An arginine on a loop of the flagellar assembly factor FliW, from Carboxydothermus hydrogenoformans, is the landmark of this site, a surface made largely of loops that mix charged and hydrophobic side chains. FliW is the target, and the binder is an antibody Fv, numbered sequentially along VH and VL. Every structure and outcome here is predicted by computer, and no binding has been measured.

Target sequence: MFILRLFSPAFGEIEADESQIFSFPEGLPGFSHLKKFLLIRHRDNSPFFFLIAIDEPEIYFILIEPSRLLADYHVELSCEQQGLLHLSEETPVLSLNIVRIPPEAKEMIINLKAPVVFNLQEKIARQIILDADYPVRYPIPLSKVKEKADAGTK

Starting design: VH: QVQLQQSGPGLVKPSQTLSLTCAISGDSVSSREAAWNWIRQSPSRGLEWLGRTYYLENWLNDYAESVKSRITINPDTSKNQFSLQLNSVTPEDTAVYYCARDLYETGNYYGAFDIWGQGTMVTVSS VL: DIQMTQSPSSLSASVGDRVTITCRTSQRINSFLHWYQQKPGKAPKLLIYAVSTLQSGVPSRFSGSGSGTDFTLTISSLQPEDFATYYCQQSDTFGQGTKVEIK

At the start, VH Glu105 forms a salt bridge with target Arg137, and VL Arg28 forms another with target Glu80. VH Leu56 rests against target Ile59, VL Phe32 against target Ala114 and Ile129, and both VH Tyr110 and VL Ala50 against target Val136.

## Round 1

Q: What does VL Arg28 to Asn, in CDR-L1, do?

A: Predicted binding is weaker, so the starting design remains the current lead. Asparagine still reaches target Glu80, but offers a hydrogen bond in place of the salt bridge. This acidic helix residue seems to prefer a charged partner.

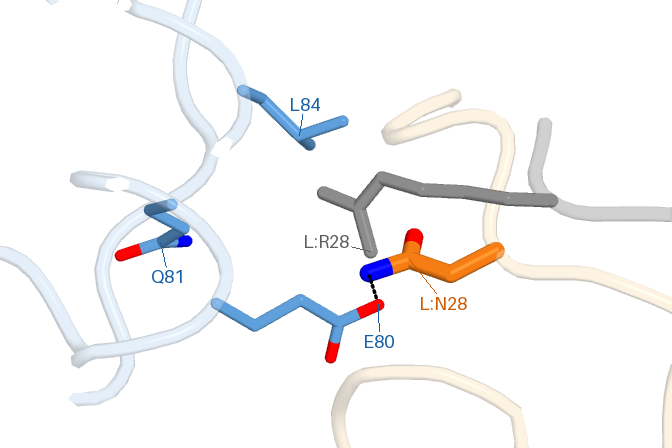
VL Arg28 to Asn, with the old side chain gray, the new one orange, and target Glu80, Gln81 and Leu84 blue. Here and below, any dashes link polar atoms that lie close in one sampled model; the text goes by what most predictions agree on, which may be fewer bonds.

## Round 2

Q: How does VH Glu57 to Pro, in CDR-H2, fare?

A: It ranks about the same and is not kept. Glutamate only grazes target Glu58, whereas proline sits against target Glu56. The binder also shifts, and VH Glu105 gains a salt bridge to target Arg100, with no net benefit.

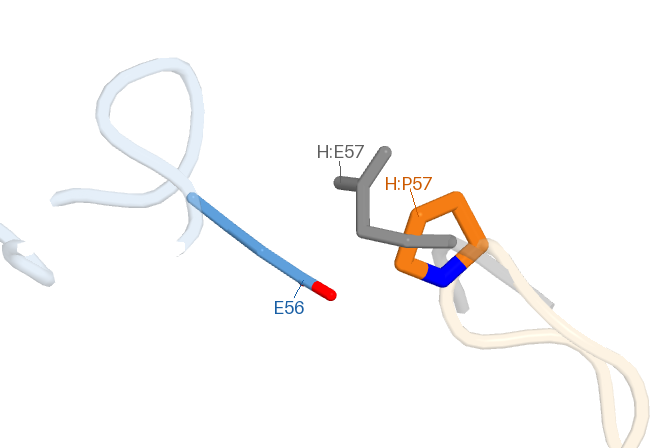
VH Glu57 to Pro beside target Glu56, with the old binder overlaid on the new pose.

## Round 3

Q: What about VH Glu57 to Ala?

A: It ranks better and becomes the current lead. Alanine likewise trades the faint touch on target Glu58 for contact with target Glu56. Removing a negative charge near two glutamates plausibly helps, and proline's rigid backbone may have cancelled that same benefit.

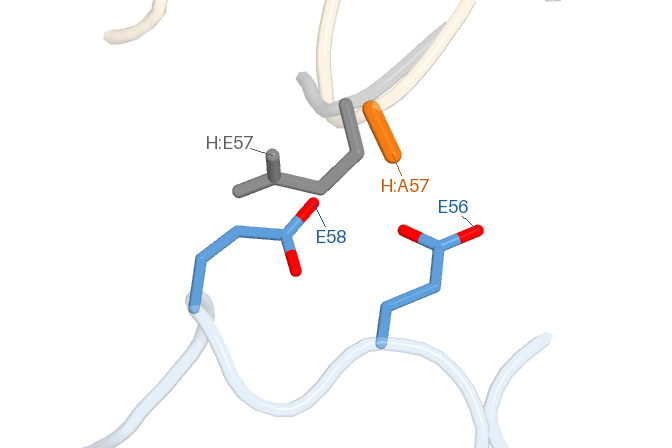
VH Glu57 to Ala near target Glu56 and Glu58, with the old binder overlaid on the new pose.

## Round 4

Q: What follows from VH Arg32 to Ile, in CDR-H1?

A: The design ranks far worse, and arginine stays. It only brushes target Glu58 and Ile59, yet with isoleucine the binder cannot be placed reliably. Attraction to the acidic loop may matter, but such light contacts do not explain so large a drop.

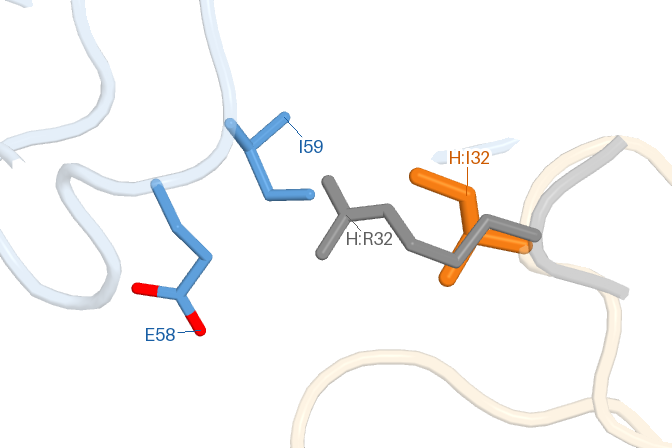
VH Arg32 to Ile, with target Glu58 and Ile59.

## Round 5

Q: How does VH Leu60 to Phe, in CDR-H2, compare with the current lead?

A: The edit is predicted to impair binding and is dropped. Both side chains lean on target His33, so the ring appears to add bulk without finding a new partner.

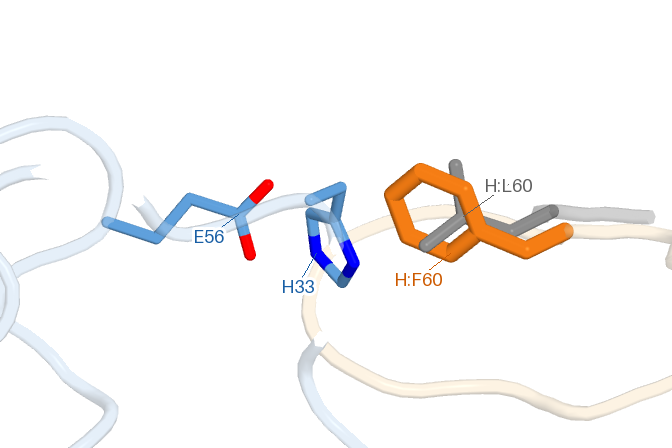
VH Leu60 to Phe near target His33 and Glu56.

## Round 6

Q: What happens with VL Phe32 to Trp, in CDR-L1?

A: It ranks worse and is set aside. Tryptophan keeps phenylalanine's contacts with target Ala114, Ile129 and Val136 and adds target Pro29. However, the binder moves, and CDR-H2 loses contacts with target Phe31, His33 and Glu56. Making room for the larger ring may come at VH's expense.

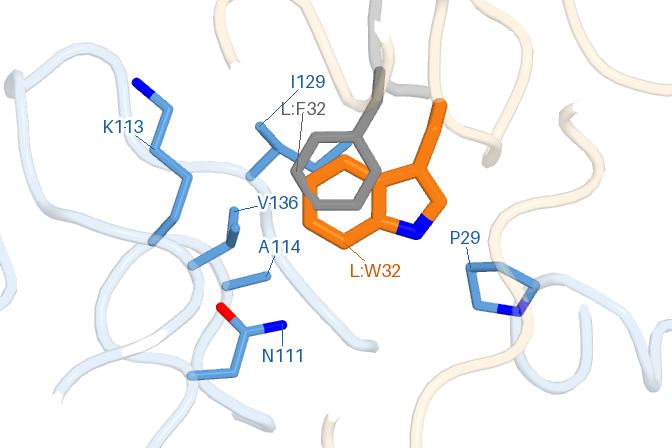
VL Phe32 to Trp among target Pro29, Asn111, Lys113, Ala114, Ile129 and Val136.

## Round 7

Q: Where does VH Leu60 to Trp rank?

A: It ranks far worse, so leucine remains. Tryptophan still meets target His33, but VH Leu56 loses its contact with target Ile59. New contacts elsewhere, including a salt bridge from VH Arg32 to target Glu58, do not rescue the design. The double ring probably crowds this part of the interface.

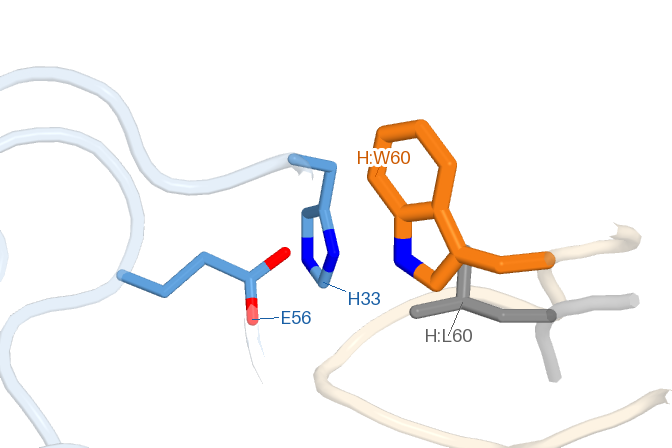
VH Leu60 to Trp near target His33 and Glu56.

## Round 8

Q: And VH Leu60 to Tyr?

A: Predicted binding is essentially unchanged, and leucine is again retained. Where leucine only touches target His33, tyrosine contacts and hydrogen-bonds to both His33 and target Glu56, while VH Ala57 loses its contact with the latter. The hydroxyl may just repay the cost of an aromatic ring.

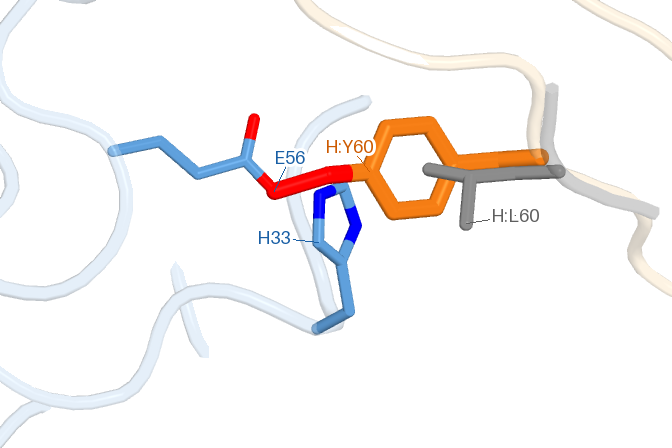
VH Leu60 to Tyr near target His33 and Glu56.

## Round 9

Q: What is the effect of VL Phe32 to Tyr?

A: Predicted binding is stronger, and the edit joins VH Ala57 in the current lead. The ring still lies against target Ala114, Ile129 and Val136, and a hydrogen bond to target Asn111 appears. Tyrosine seems to suit a hydrophobic patch with a polar rim, without tryptophan's bulk. Elsewhere, the backbone of VH Ala57 gains a hydrogen bond to target Glu56.

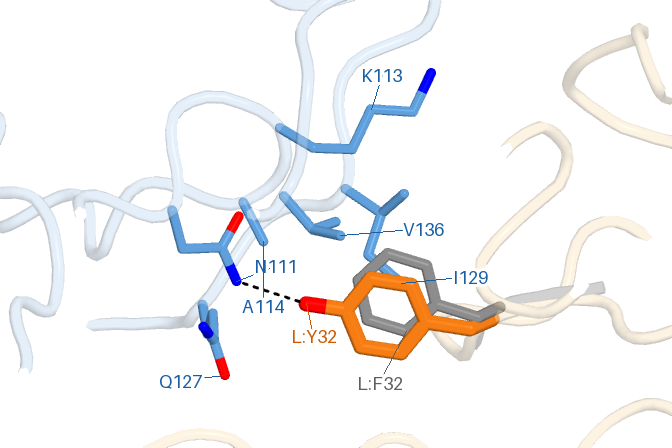
VL Phe32 to Tyr among target Asn111, Lys113, Ala114, Gln127, Ile129 and Val136.

## Round 10

Q: How does VH Leu56 to Ile, in CDR-H2, fare?

A: It ranks about level and is not adopted. Both isomers touch target Phe31, His33 and Ile59, which suggests that this spot cares little where the side chain branches.

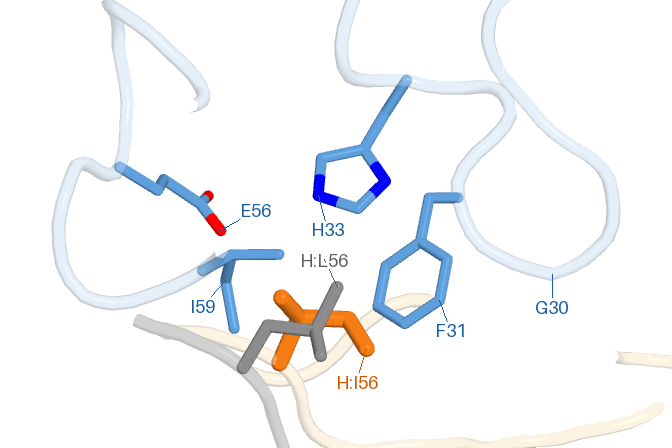
VH Leu56 to Ile, with target Gly30, Phe31, His33, Glu56 and Ile59.

## Round 11

Q: What about VH Leu56 to Arg?

A: It ranks far better and is carried into the current lead. Arginine gives up leucine's contact with target Ile59, keeps those with target Phe31 and His33, and hydrogen-bonds to the backbone of target Gly30. Its long stem can pack much as leucine does, while its positive tip may suit a region bordered by target Glu56 and Glu58.

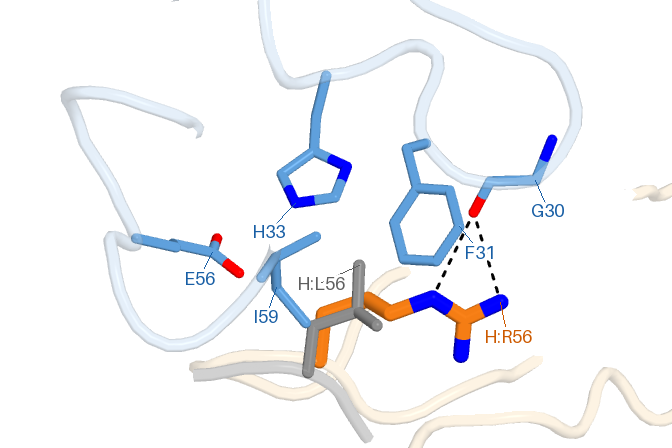
VH Leu56 to Arg, with target Gly30, Phe31, His33, Glu56 and Ile59.

## Round 12

Q: What does VH Glu105 to Tyr, in CDR-H3, do?

A: It is predicted to impair binding, so glutamate stays. Tyrosine still lies against target Arg137, but a hydrogen bond replaces the salt bridge, and VH Tyr109 loses contact with target Phe31. As in round 1, a neutral partner seems a poor substitute for an opposite charge.

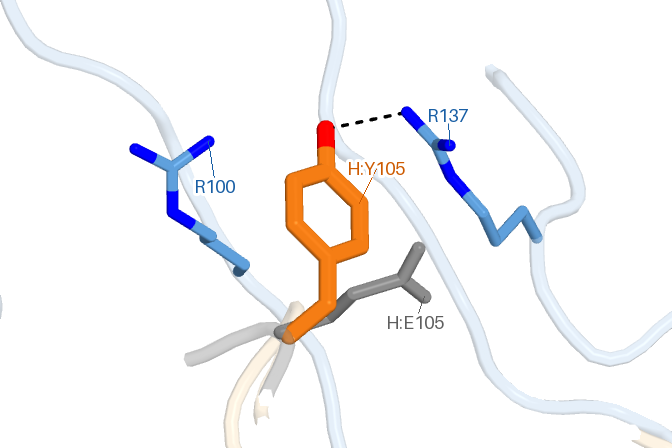
VH Glu105 to Tyr near target Arg100 and Arg137.

## Round 13

Q: How does VH Arg56 to Gln compare?

A: Predicted binding is weaker, and arginine is kept. Glutamine makes the same hydrogen bond to the target Gly30 backbone and also touches target Phe31 and His33, so these contacts do not explain the gap. Arginine's charge or reach may be what counts.

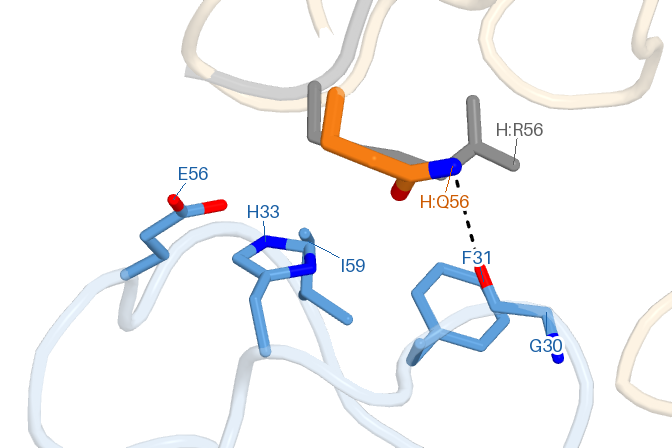
VH Arg56 to Gln, with target Gly30, Phe31, His33, Glu56 and Ile59.

## Round 14

Q: What happens with VL Ser31 to Gln, in CDR-L1?

A: The ranking hardly moves, and serine remains. Either side chain only skims target Ile129, so the position probably contributes little.

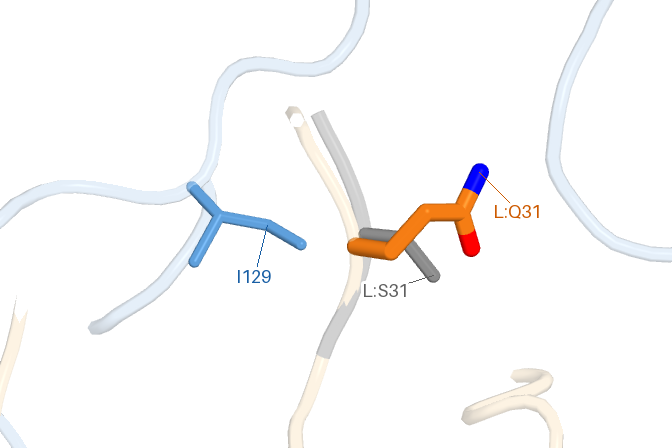
VL Ser31 to Gln beside target Ile129.

## The resulting design

The best design of the series carries VH Glu57 to Ala, VL Phe32 to Tyr and VH Leu56 to Arg, and it ranks far better than the start.

Final design: VH: QVQLQQSGPGLVKPSQTLSLTCAISGDSVSSREAAWNWIRQSPSRGLEWLGRTYYRANWLNDYAESVKSRITINPDTSKNQFSLQLNSVTPEDTAVYYCARDLYETGNYYGAFDIWGQGTMVTVSS VL: DIQMTQSPSSLSASVGDRVTITCRTSQRINSYLHWYQQKPGKAPKLLIYAVSTLQSGVPSRFSGSGSGTDFTLTISSLQPEDFATYYCQQSDTFGQGTKVEIK

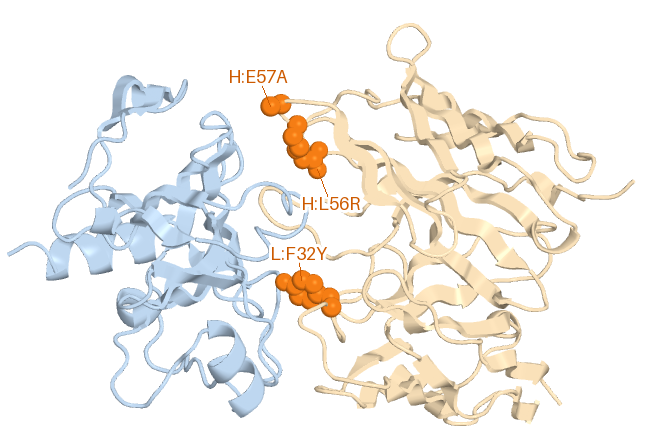
The whole final complex, with the target pale blue, the binder pale orange, and the side chains that differ from the start as orange spheres.

The predictions favor opposite charges facing the target's charged residues. In the confidently modelled final interface, VH Glu105 pairs with target Arg137, VL Arg28 with target Glu80 and Asp131, and VH Arg32 with target Glu58.

They also favor side chains that both pack and hydrogen-bond at two positions: arginine at VH 56, against the target's Gly30 to His33 loop, and tyrosine at VL 32, spanning target Asn111 and the hydrophobic patch of Ala114, Ile129 and Val136. Small, neutral alanine suits VH 57, and leucine is enough at VH 60.

They argue against replacing the salt-bridging residues or VH Arg56 with neutral ones, and against phenylalanine or tryptophan at VH 60 and tryptophan at VL 32.